# Designing an antibody Fv against ribosomal protein bS16

An arginine on a helix of the bacterial small ribosomal subunit protein bS16 meets both chains of the starting antibody Fv, making a salt bridge with the light chain and a backbone hydrogen bond with the heavy chain. Nearby lie a largely hydrophobic patch and a loop of mixed nonpolar and charged residues.

Target sequence: MAVHLRLARTGRHKRPMYRVVAADSRKARDGRFIEILGIFDPLKEAGVPELKQERVLTWLHQGAQPTVTVRTLLRRAGVWKQFEAEKSAKEKAPAEKSTQKKASAKA

Starting design: VH: QVELVQSGAEVKKPGESLKISCKGSGYNLADYLTGWVRQAPGKGLEWMGIISVDTSSQRYSPSFQGQVTISADKSISTAYLQWSSLKASDTAMYYCATKRPVQTALLYWGQGTLVTVSS VL: DIALTQPASVSGSPGQSITISCTGTSSDVGYVFEFSWYQQHPGKAPKLMIYDDTKRFSGVSNRFSGSKSGNTASLTISGLQAEDEADYYCSSFDSKKRPRVFGGGTKLTVL

Predicted structure:
């Protein structure tokens, strides 16, 4: 199953609010979603979304693909930085062999 | 093509009211927000606030909260900037500009409305 | 209360490259500035040049490039031309203040 992290606009006419959602990539953009991950108010200047950080990180580590717009919001909230740090730590699990390989390439 | 057309230059006296306009075309109102920017003569750009013309929801920069009114008329795709009582210090060029909801950049700008307030 | 600092002026000769800096103040660890750059010729409205730190807006010459290191954004103009003479403004956000801010502007003179 391919999962995207995307924005979904709420139906409130007087206040344009967005939800950050996990959704099956095969579904319509404004259709059903799997989980609500947060909210975003576009009228705030440096609009930082309110996010369920652990849920977002779980989806990201499972390979969910954020849209460009959601990736921007994750960066503002510091969640993207956290994800990159956790991903880097996992990629270094066999660190001894990888570190030797990089050091020998320097020669 | 996104286009923003502002109302013409204004010459006013202190204490008078004023409402200037910014009419947008070439885009879906739900996909853009409209901001107002002030530039006093010889000075830099100052952010005033933002509105959704689609919903009339607005937010002011703290420096301008209570100093101006930002409003919209969706039926004619127009945002407004309004003073109930002008001061000489309101003399400036006023620009409207659009952005997309998440993007922070001001993508398209109106031509500006010069407001001159003098006795 | 200015959060973005630009030099008041810079100058260069035709054909040279120049760089305009914009430095933001932030005390909040993990805070990210998203810089944009605007060009303003005398008597004209500002025009978006660079957004999201590095991306050129539609129709902007590739002589204009943006970069960011820490809290400092840079606008670089290569192959300087007479028509580049203008005021340049950066814009970004300060998470503690929340409103959009503009830098004070930089006057570029082409010698």
């Amino acid at each position: 199953m391919a999962v995207h992290l995307r924005l979904a606009r709420t139906g409130r006419h007087k206040r344009p609010m967005y939800r950050v959602v996990a959704a099956d990539s095969r579904k319509a953009r404004d259709g059903r979603f799997i989980e609500i991950l947060g909210i975003f108010d576009p009228l705030k200047e440096a609009g930082v979304p309110e996010l369920k950080q652990e849920r977002v990180l779980t989806w990201l580590h499972q390979g969910a693909q954020p849209t460009v717009t959601v990736r921007t919001l994750l960066r503002r909230a510091g969640v993207w930085k956290q994800f990159e740090a956790e991903k880097s730590a996992k990629e270094k699990a066999p660190a001894e062999k990888s570190t030797q390989k990089k050091a020998s390439a320097k020669a | 093509q996104v286009e923003l057309v502002q109302s013409g230059a204004e010459v006013k006296k202190p204490g008078e009211s004023l409402k200037i306009s910014c009419k947008g075309s070439g885009y879906n109102l739900a996909d853009y927000l409209t901001g107002w920017v002030r530039q006093a003569p010889g000075k830099g750009l100052e952010w005033m606030g933002i509105i959704s013309v689609d919903t009339s929801s607005q937010r002011y920069s703290p420096s301008f909260q209570g100093q101006v009114t930002i409003s919209a008329d969706k039926s004619i795709s127009t945002a407004y900037l309004q003073w109930s009582s002008l001061k000489a210090s309101d003399t400036a060029m006023y620009y409207c500009a659009t952005k997309r909801p998440v993007q922070t950049a001001l993508l398209y700008w109106g031509q500006g409305t010069l407001v001159t307030v003098s006795s | 209360d200015i959060a973005l600092t630009q030099p008041a002026s810079v100058s260069g000769s035709p054909g040279q490259s120049i760089t305009i800096s914009c430095t933001g103040t932030s005390s909040d660890v993990g805070y990210v500035f998203e810089f944009s750059w605007y060009q303003q010729h005398p008597g004209k409205a500002p025009k978006l040049m660079i957004y999201d730190d590095t991306k050129r807006f539609s129709g902007v010459s590739n002589r204009f490039s943006g970069s960011k290191s820490g809290n400092t954004a840079s606008l670089t103009i290569s192959g300087l031309q007479a028509e580049d003479e203008a005021d340049y403004y950066c814009s970004s956000f300060d998470s503690k203040k929340r409103p959009r801010v503009f830098g004070g502007g930089t006057k570029l003179t082409v010698l």

Every structure here is modelled, and every verdict on binding is a prediction from that model rather than a measurement. Numbering runs sequentially along each chain, without an antibody scheme.

The arginine is target Arg76, held by light-chain Glu34 and heavy-chain Val102. Heavy-chain Trp47 and Arg59 grip the target loop at Glu45 and Leu43. Each mutant is built on the working design, the best one so far.

## Mutant 1

Assuming the binder acquires heavy-chain T104N + light-chain R100H, the complex is predicted to be far less stable. The original side chains only graze target Arg76 and Glu45, respectively, and the mutant cannot be placed reliably on the target. Such faint contacts do not explain the loss.

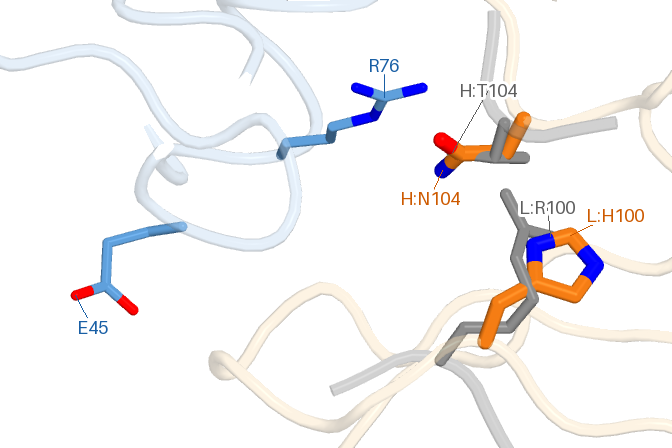
Heavy-chain T104N + light-chain R100H, with old side chains in gray, new ones in orange, and target Glu45 and Arg76 in blue. Throughout, dashed lines are the polar contacts of just the one model drawn; some don't hold up in repeat predictions, and the text doesn't count them.

## Mutant 2

Introducing heavy-chain S57D + P101V + V102F and light-chain V32D increases predicted affinity. Heavy-chain Phe102 keeps the valine's contacts with target Phe40, Thr69 and Arg76, gives up Leu73, and reaches Leu7 and Tyr18. Heavy-chain Val101 rests on target Pro42, and heavy-chain Asp57 settles against target Arg15 and Leu43.

Where valine only brushes the helix, light-chain Asp32 forms a salt bridge with target Arg75 and a backbone-to-backbone hydrogen bond with Arg76. Fuller hydrophobic packing and better charge pairing may both contribute. All four replacements enter the working design.

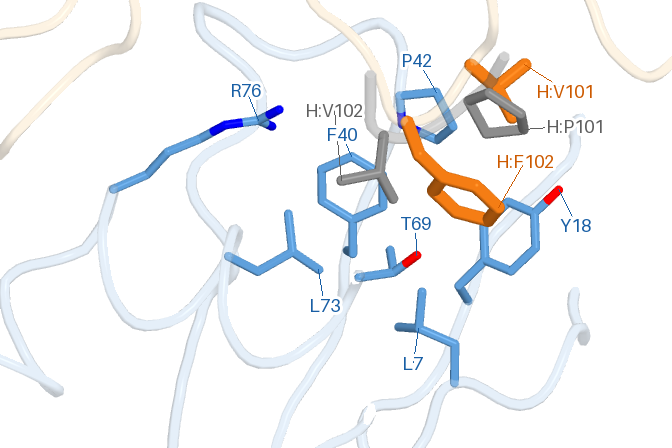
Heavy-chain V102F + P101V among target Leu7, Tyr18, Phe40 and Pro42.

## Mutant 3

Swapped into the working design, heavy-chain F102G + light-chain F93V is expected to impair binding severely. No trustworthy bound arrangement emerges. Glycine removes the ring covering target Leu7, Tyr18, Phe40 and Thr69, while valine shortens the side chain against target Ala46. Lost packing at either site could be responsible.

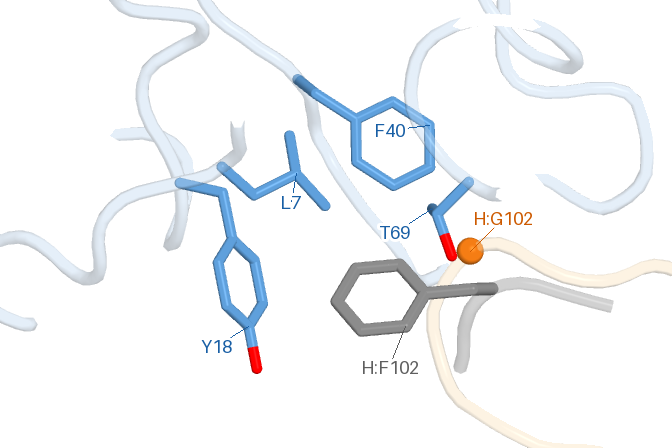
Heavy-chain F102G facing target Leu7, Tyr18, Phe40 and Thr69.

## Mutant 4

The light-chain K97D + R98S mutant is predicted to bind far better. Both original basic residues merely skim the target loop near Glu45. Light-chain Asp97 now forms a salt bridge with target Lys44, while light-chain Ser98 makes no lasting contact. Heavy-chain Trp47 and Ile50 also gain contacts with target Glu45. A less positive CDR-L3 plausibly sits more comfortably beside the target lysine. Both replacements are carried forward.

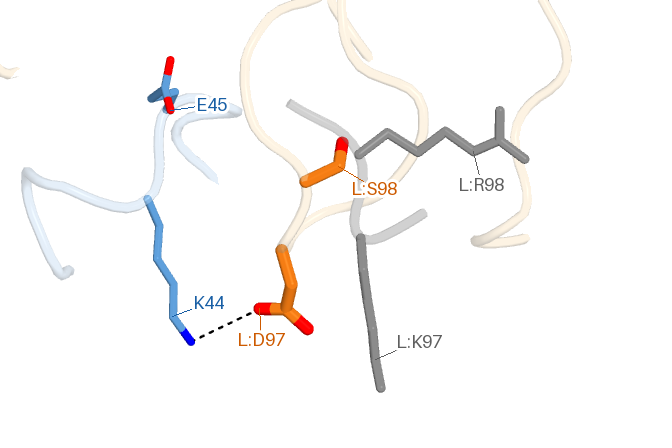
Light-chain K97D + R98S beside target Lys44 and Glu45.

## Mutant 5

The computed outcome of heavy-chain Q58S + T104M is a large loss of binding. Serine, like glutamine, hardly reaches target Leu43. Methionine leans on target Arg76, where threonine makes only glancing contact. Elsewhere, heavy-chain Arg59 loses its hydrogen bond to the target Leu43 backbone and heavy-chain Leu33 leaves target Pro42, suggesting a disturbed hold on the loop.

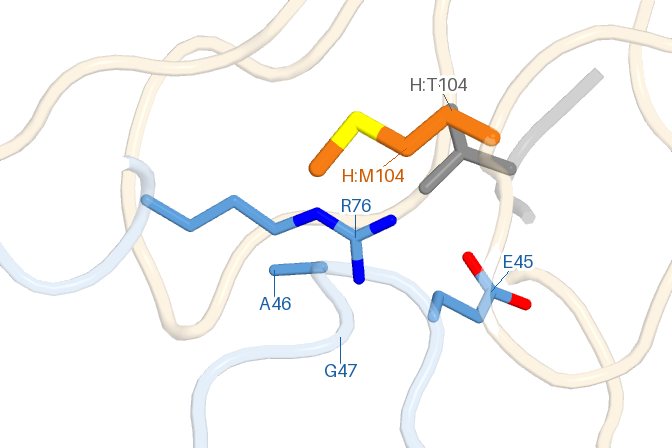
Heavy-chain T104M near target Glu45, Ala46, Gly47 and Arg76.

## Mutant 6

If heavy-chain R59Y and light-chain Y31M + D32T + D97L go ahead, the working design remains much the better predicted binder. The model finds no dependable complex. The replacements remove the acids paired with target Arg75 and Lys44 and alter the residues lying on target Leu43, Val48 and Ala77, so several causes are possible.

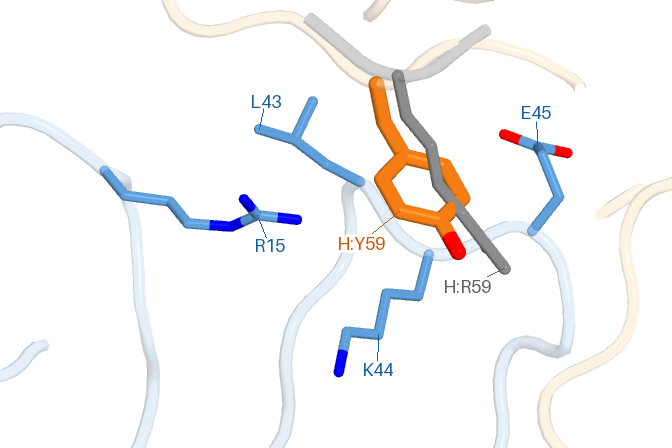
Heavy-chain R59Y with target Arg15, Leu43, Lys44 and Glu45.

## Mutant 7

With heavy-chain R59V + K99V, the complex is expected to be far less stable. Its geometry is uncertain, but a valine side chain cannot reproduce the arginine's hydrogen bond to the target Leu43 backbone. Heavy-chain Lys99 scarcely meets target Pro42, though it might help shape CDR-H3.

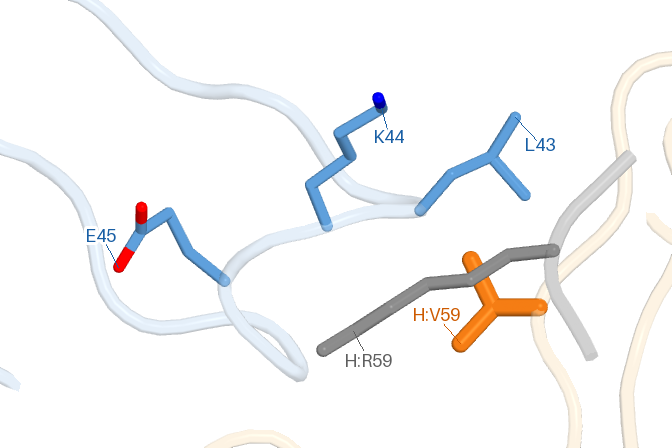
Heavy-chain R59V beside target Leu43, Lys44 and Glu45.

## Mutant 8

Introducing light-chain Y31F + D32I + D97R + S98Y sharply decreases predicted affinity. Light-chain Phe31, Ile32 and Arg97 all lack persistent contacts, and the new tyrosine only grazes target Ala46. The aspartates' salt bridges to target Arg75 and Lys44 disappear, as does the old tyrosine's packing on target Val48 and Ala77. Nonpolar or positive side chains appear to be poor partners for those basic residues.

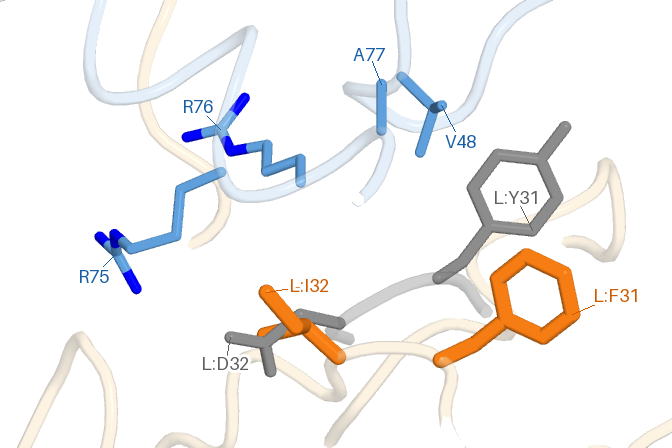
Light-chain Y31F + D32I near target Val48, Arg75, Arg76 and Ala77.

## Mutant 9

Placed in the working design, heavy-chain Q58V + R59Y greatly impairs modelled binding. Valine stays clear of the target. Tyrosine spreads over target Leu43, Lys44 and Glu45 but lacks the arginine's hydrogen bond to the backbone, and heavy-chain Asp54 loses its salt bridge with target Arg9. Broader packing and new polar contacts elsewhere apparently fail to compensate.

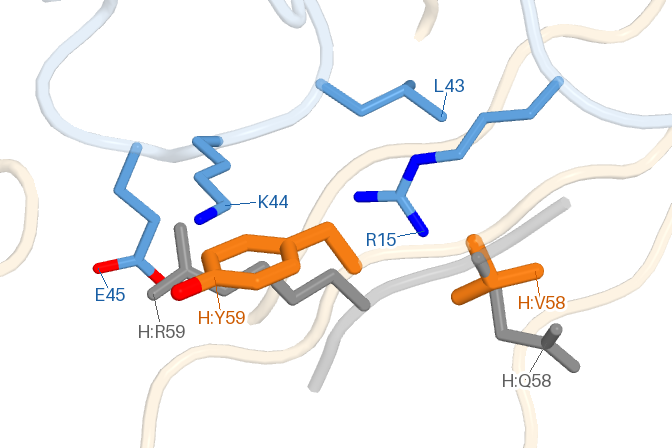
Heavy-chain R59Y + Q58V with target Arg15, Leu43, Lys44 and Glu45.

## Mutant 10

The mutant with heavy-chain A30V and light-chain S95G + D97L + P99I is predicted to bind far worse. The valine remains peripheral, and none of the new light-chain residues holds a contact. Losing the salt bridges to target Lys44 and, indirectly, Arg9 is a likely cause. Adding glycine and removing proline may also loosen CDR-L3.

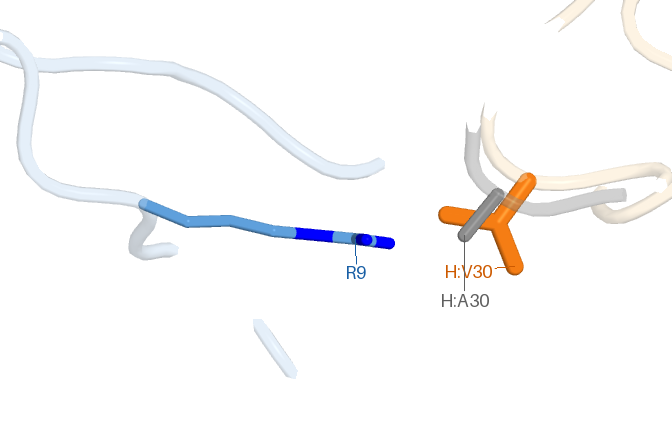
Heavy-chain A30V near target Arg9.

## Mutant 11

The expected result of heavy-chain D57S + Q103G and light-chain D32E + F93V is a steep drop in binding. Light-chain Glu32 keeps the negative charge yet loses the salt bridge to target Arg75 and the backbone bond to Arg76, which suggests that length matters here. Heavy-chain Ser57 trades packing on target Arg15 for a hydrogen bond to the Lys14 backbone. The other replaced positions keep their partners.

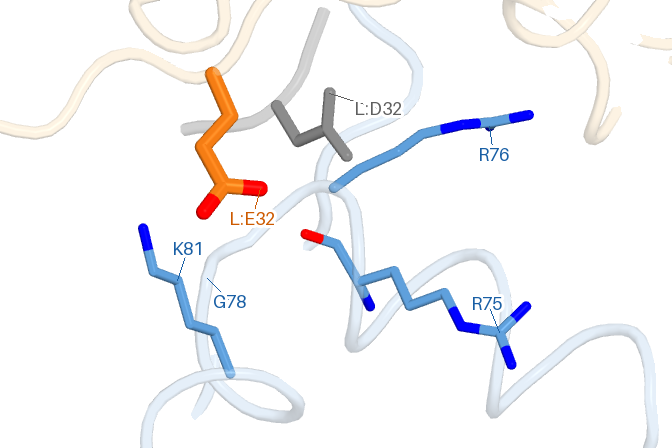
Light-chain D32E beside target Arg75, Arg76, Gly78 and Lys81.

## Mutant 12

If heavy-chain I50F + R59K + F102V and light-chain S98T are made, the working design is predicted to stay far ahead. No reliable binding mode appears. The heavy-chain replacements alter the contacts with target Glu45, Leu43 and the Phe40 patch all at once, so the damage cannot be assigned to any one of them.

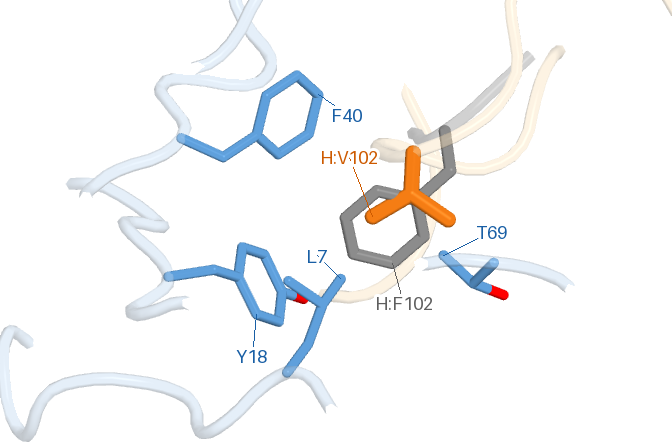
Heavy-chain F102V facing target Leu7, Tyr18, Phe40 and Thr69.

## Mutant 13

Assuming the binder takes on heavy-chain A30K + light-chain F93V, the modelled complex is much less stable. Unlike alanine, lysine puts positive charge near target Arg9 and Arg12, where repulsion is likely. Valine retains the ring's contacts with target Glu45 and Ala46, but light-chain Phe33 leaves target Ala46 and light-chain Asp32 loses its backbone bond to target Arg76. The ring may therefore help support CDR-L1.

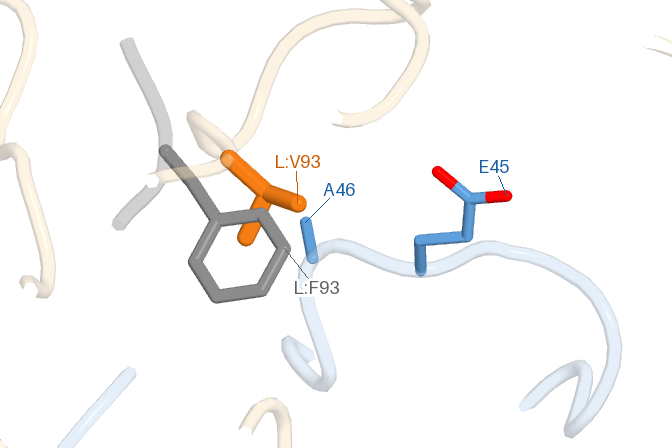
Light-chain F93V against target Glu45 and Ala46.

## Mutant 14

Introducing heavy-chain T104R + light-chain G30S lowers predicted affinity. Serine, like glycine, only skims target Ala77 and Gly78. Arginine gains a hydrogen bond to the target Ala46 backbone but presses against the like charge of Arg76, and heavy-chain Arg59 loses its hydrogen bond to target Leu43. These costs seem to outweigh the new bond.

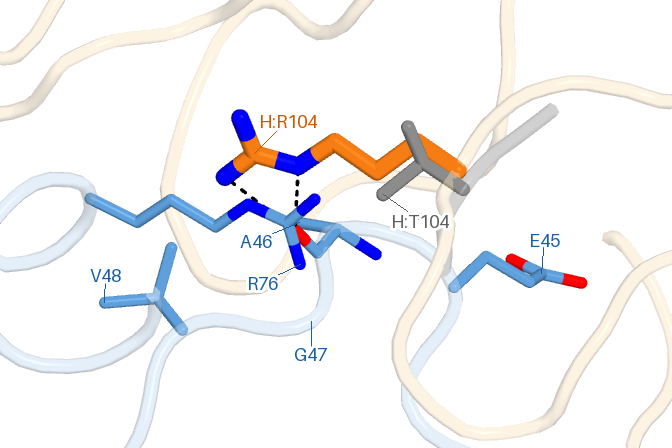
Heavy-chain T104R near target Glu45, Ala46, Val48 and Arg76.

## Mutant 15

Swapped into the working design, light-chain K96Y + S98D is predicted to weaken binding greatly. Light-chain Lys96 rests on target Val48, close to the like charge of Lys44. In the mutant the antibody docks differently, with the new aspartate against target Thr67 and the tyrosine just reaching it. Relieving a local repulsion need not preserve the wider interface.

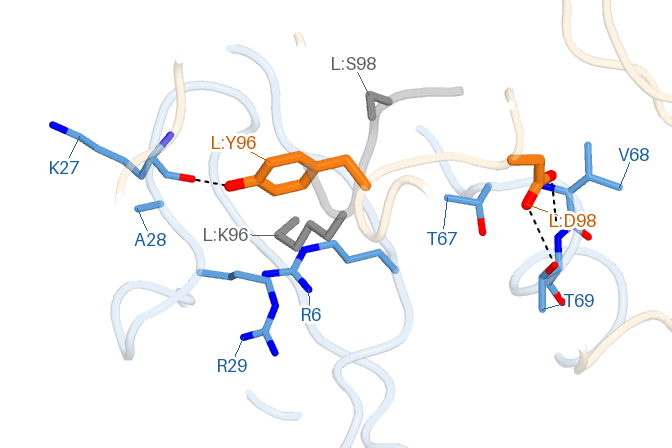
Light-chain K96Y + S98D, with the old binder laid onto the new pose, near target Arg6, Lys27, Arg29 and Thr67.

## Mutant 16

The mutant with heavy-chain D57S and light-chain D32G + F33Q + F93V is expected to bind far worse. Glycine forfeits the salt bridge with target Arg75, glutamine gives up packing on target Ala46 and Val48, and valine keeps target Ala46 but loses Glu45. The serine's hydrogen bond to the target Lys14 backbone seems too little to offset the thinner light-chain interface.

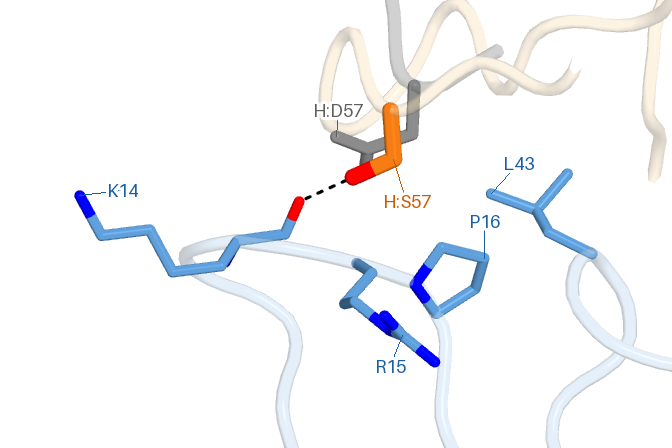
Heavy-chain D57S among target Lys14, Arg15, Pro16 and Leu43.

## Mutant 17

The predicted outcome of heavy-chain F102V + light-chain D97K is a large loss of binding. Both restore starting residues. Valine regains target Leu73 but leaves Leu7 and Tyr18, and lysine cannot pair with target Lys44. Heavy-chain Trp47 and Ile50 also release target Glu45. This mirrors the gains in mutants 2 and 4 without separating their contributions.

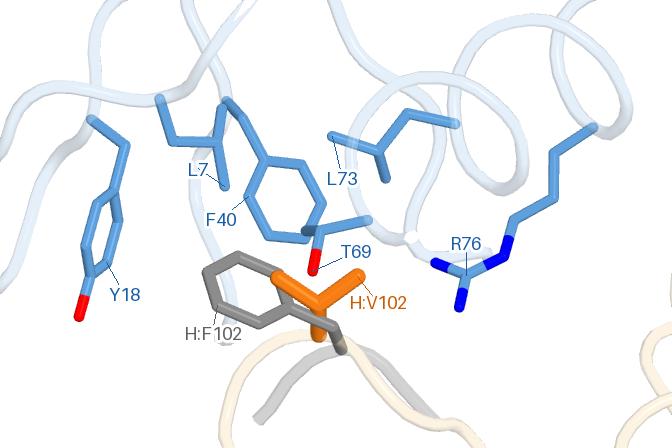
Heavy-chain F102V with target Leu7, Tyr18, Phe40, Thr69, Leu73 and Arg76.

## Mutant 18

If heavy-chain R59M + F102E and light-chain D32E + K96Y go ahead, the working design is by far the better predicted binder. The mutant has no convincing placement. Glutamate in place of the heavy-chain ring would bring a charge into the hydrophobic patch, which is probably costly, and methionine lacks the arginine's hydrogen-bond donors for target Leu43.

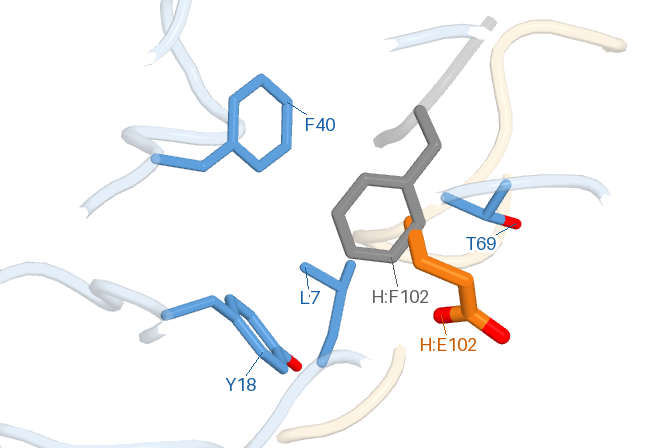
Heavy-chain F102E facing target Leu7, Tyr18, Phe40 and Thr69.

## The resulting design

Mutant 4 is the best overall and is predicted to bind far better than the start, with a confidently modelled interface. It carries heavy-chain S57D + P101V + V102F and light-chain V32D + K97D + R98S.

Final sequence: VH: QVELVQSGAEVKKPGESLKISCKGSGYNLADYLTGWVRQAPGKGLEWMGIISVDTSDQRYSPSFQGQVTISADKSISTAYLQWSSLKASDTAMYYCATKRVFQTALLYWGQGTLVTVSS VL: DIALTQPASVSGSPGQSITISCTGTSSDVGYDFEFSWYQQHPGKAPKLMIYDDTKRFSGVSNRFSGSKSGNTASLTISGLQAEDEADYYCSSFDSKDSPRVFGGGTKLTVL

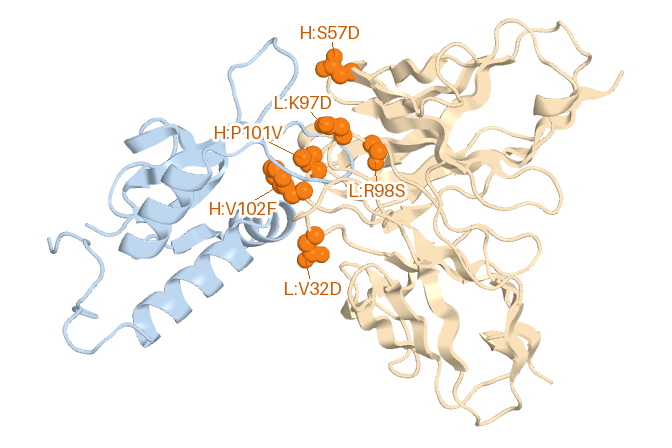
The whole final complex, with the target in pale blue, the binder in pale orange and side chains that differ from the start as orange spheres.

## What bS16 wants from a binder

No replacement is tested alone, so these preferences are inferred from combinations. The predictions favor an aromatic ring at heavy-chain position 102 to cover target Leu7, Tyr18 and Phe40, with nonpolar heavy-chain Val101 alongside. Around that patch they favor acids facing the target's basic residues: light-chain Asp32 and Glu34 at target Arg75 and Arg76, light-chain Asp97 at target Lys44, and heavy-chain Asp54 at target Arg9.

Along the target loop from Leu43 to Val48, they favor hydrogen bonds from heavy-chain Arg59 and Trp47, together with packing from heavy-chain Ile50 and the light-chain aromatics Tyr31, Phe33 and Phe93.

They disfavor shrinking or charging heavy-chain Phe102, replacing heavy-chain Arg59, enlarging heavy-chain Thr104, and adding positive charge near target Arg9, Lys44 or Arg76. Matching charge may not be enough on its own, since even glutamate fails to reproduce the modelled contacts of light-chain Asp32.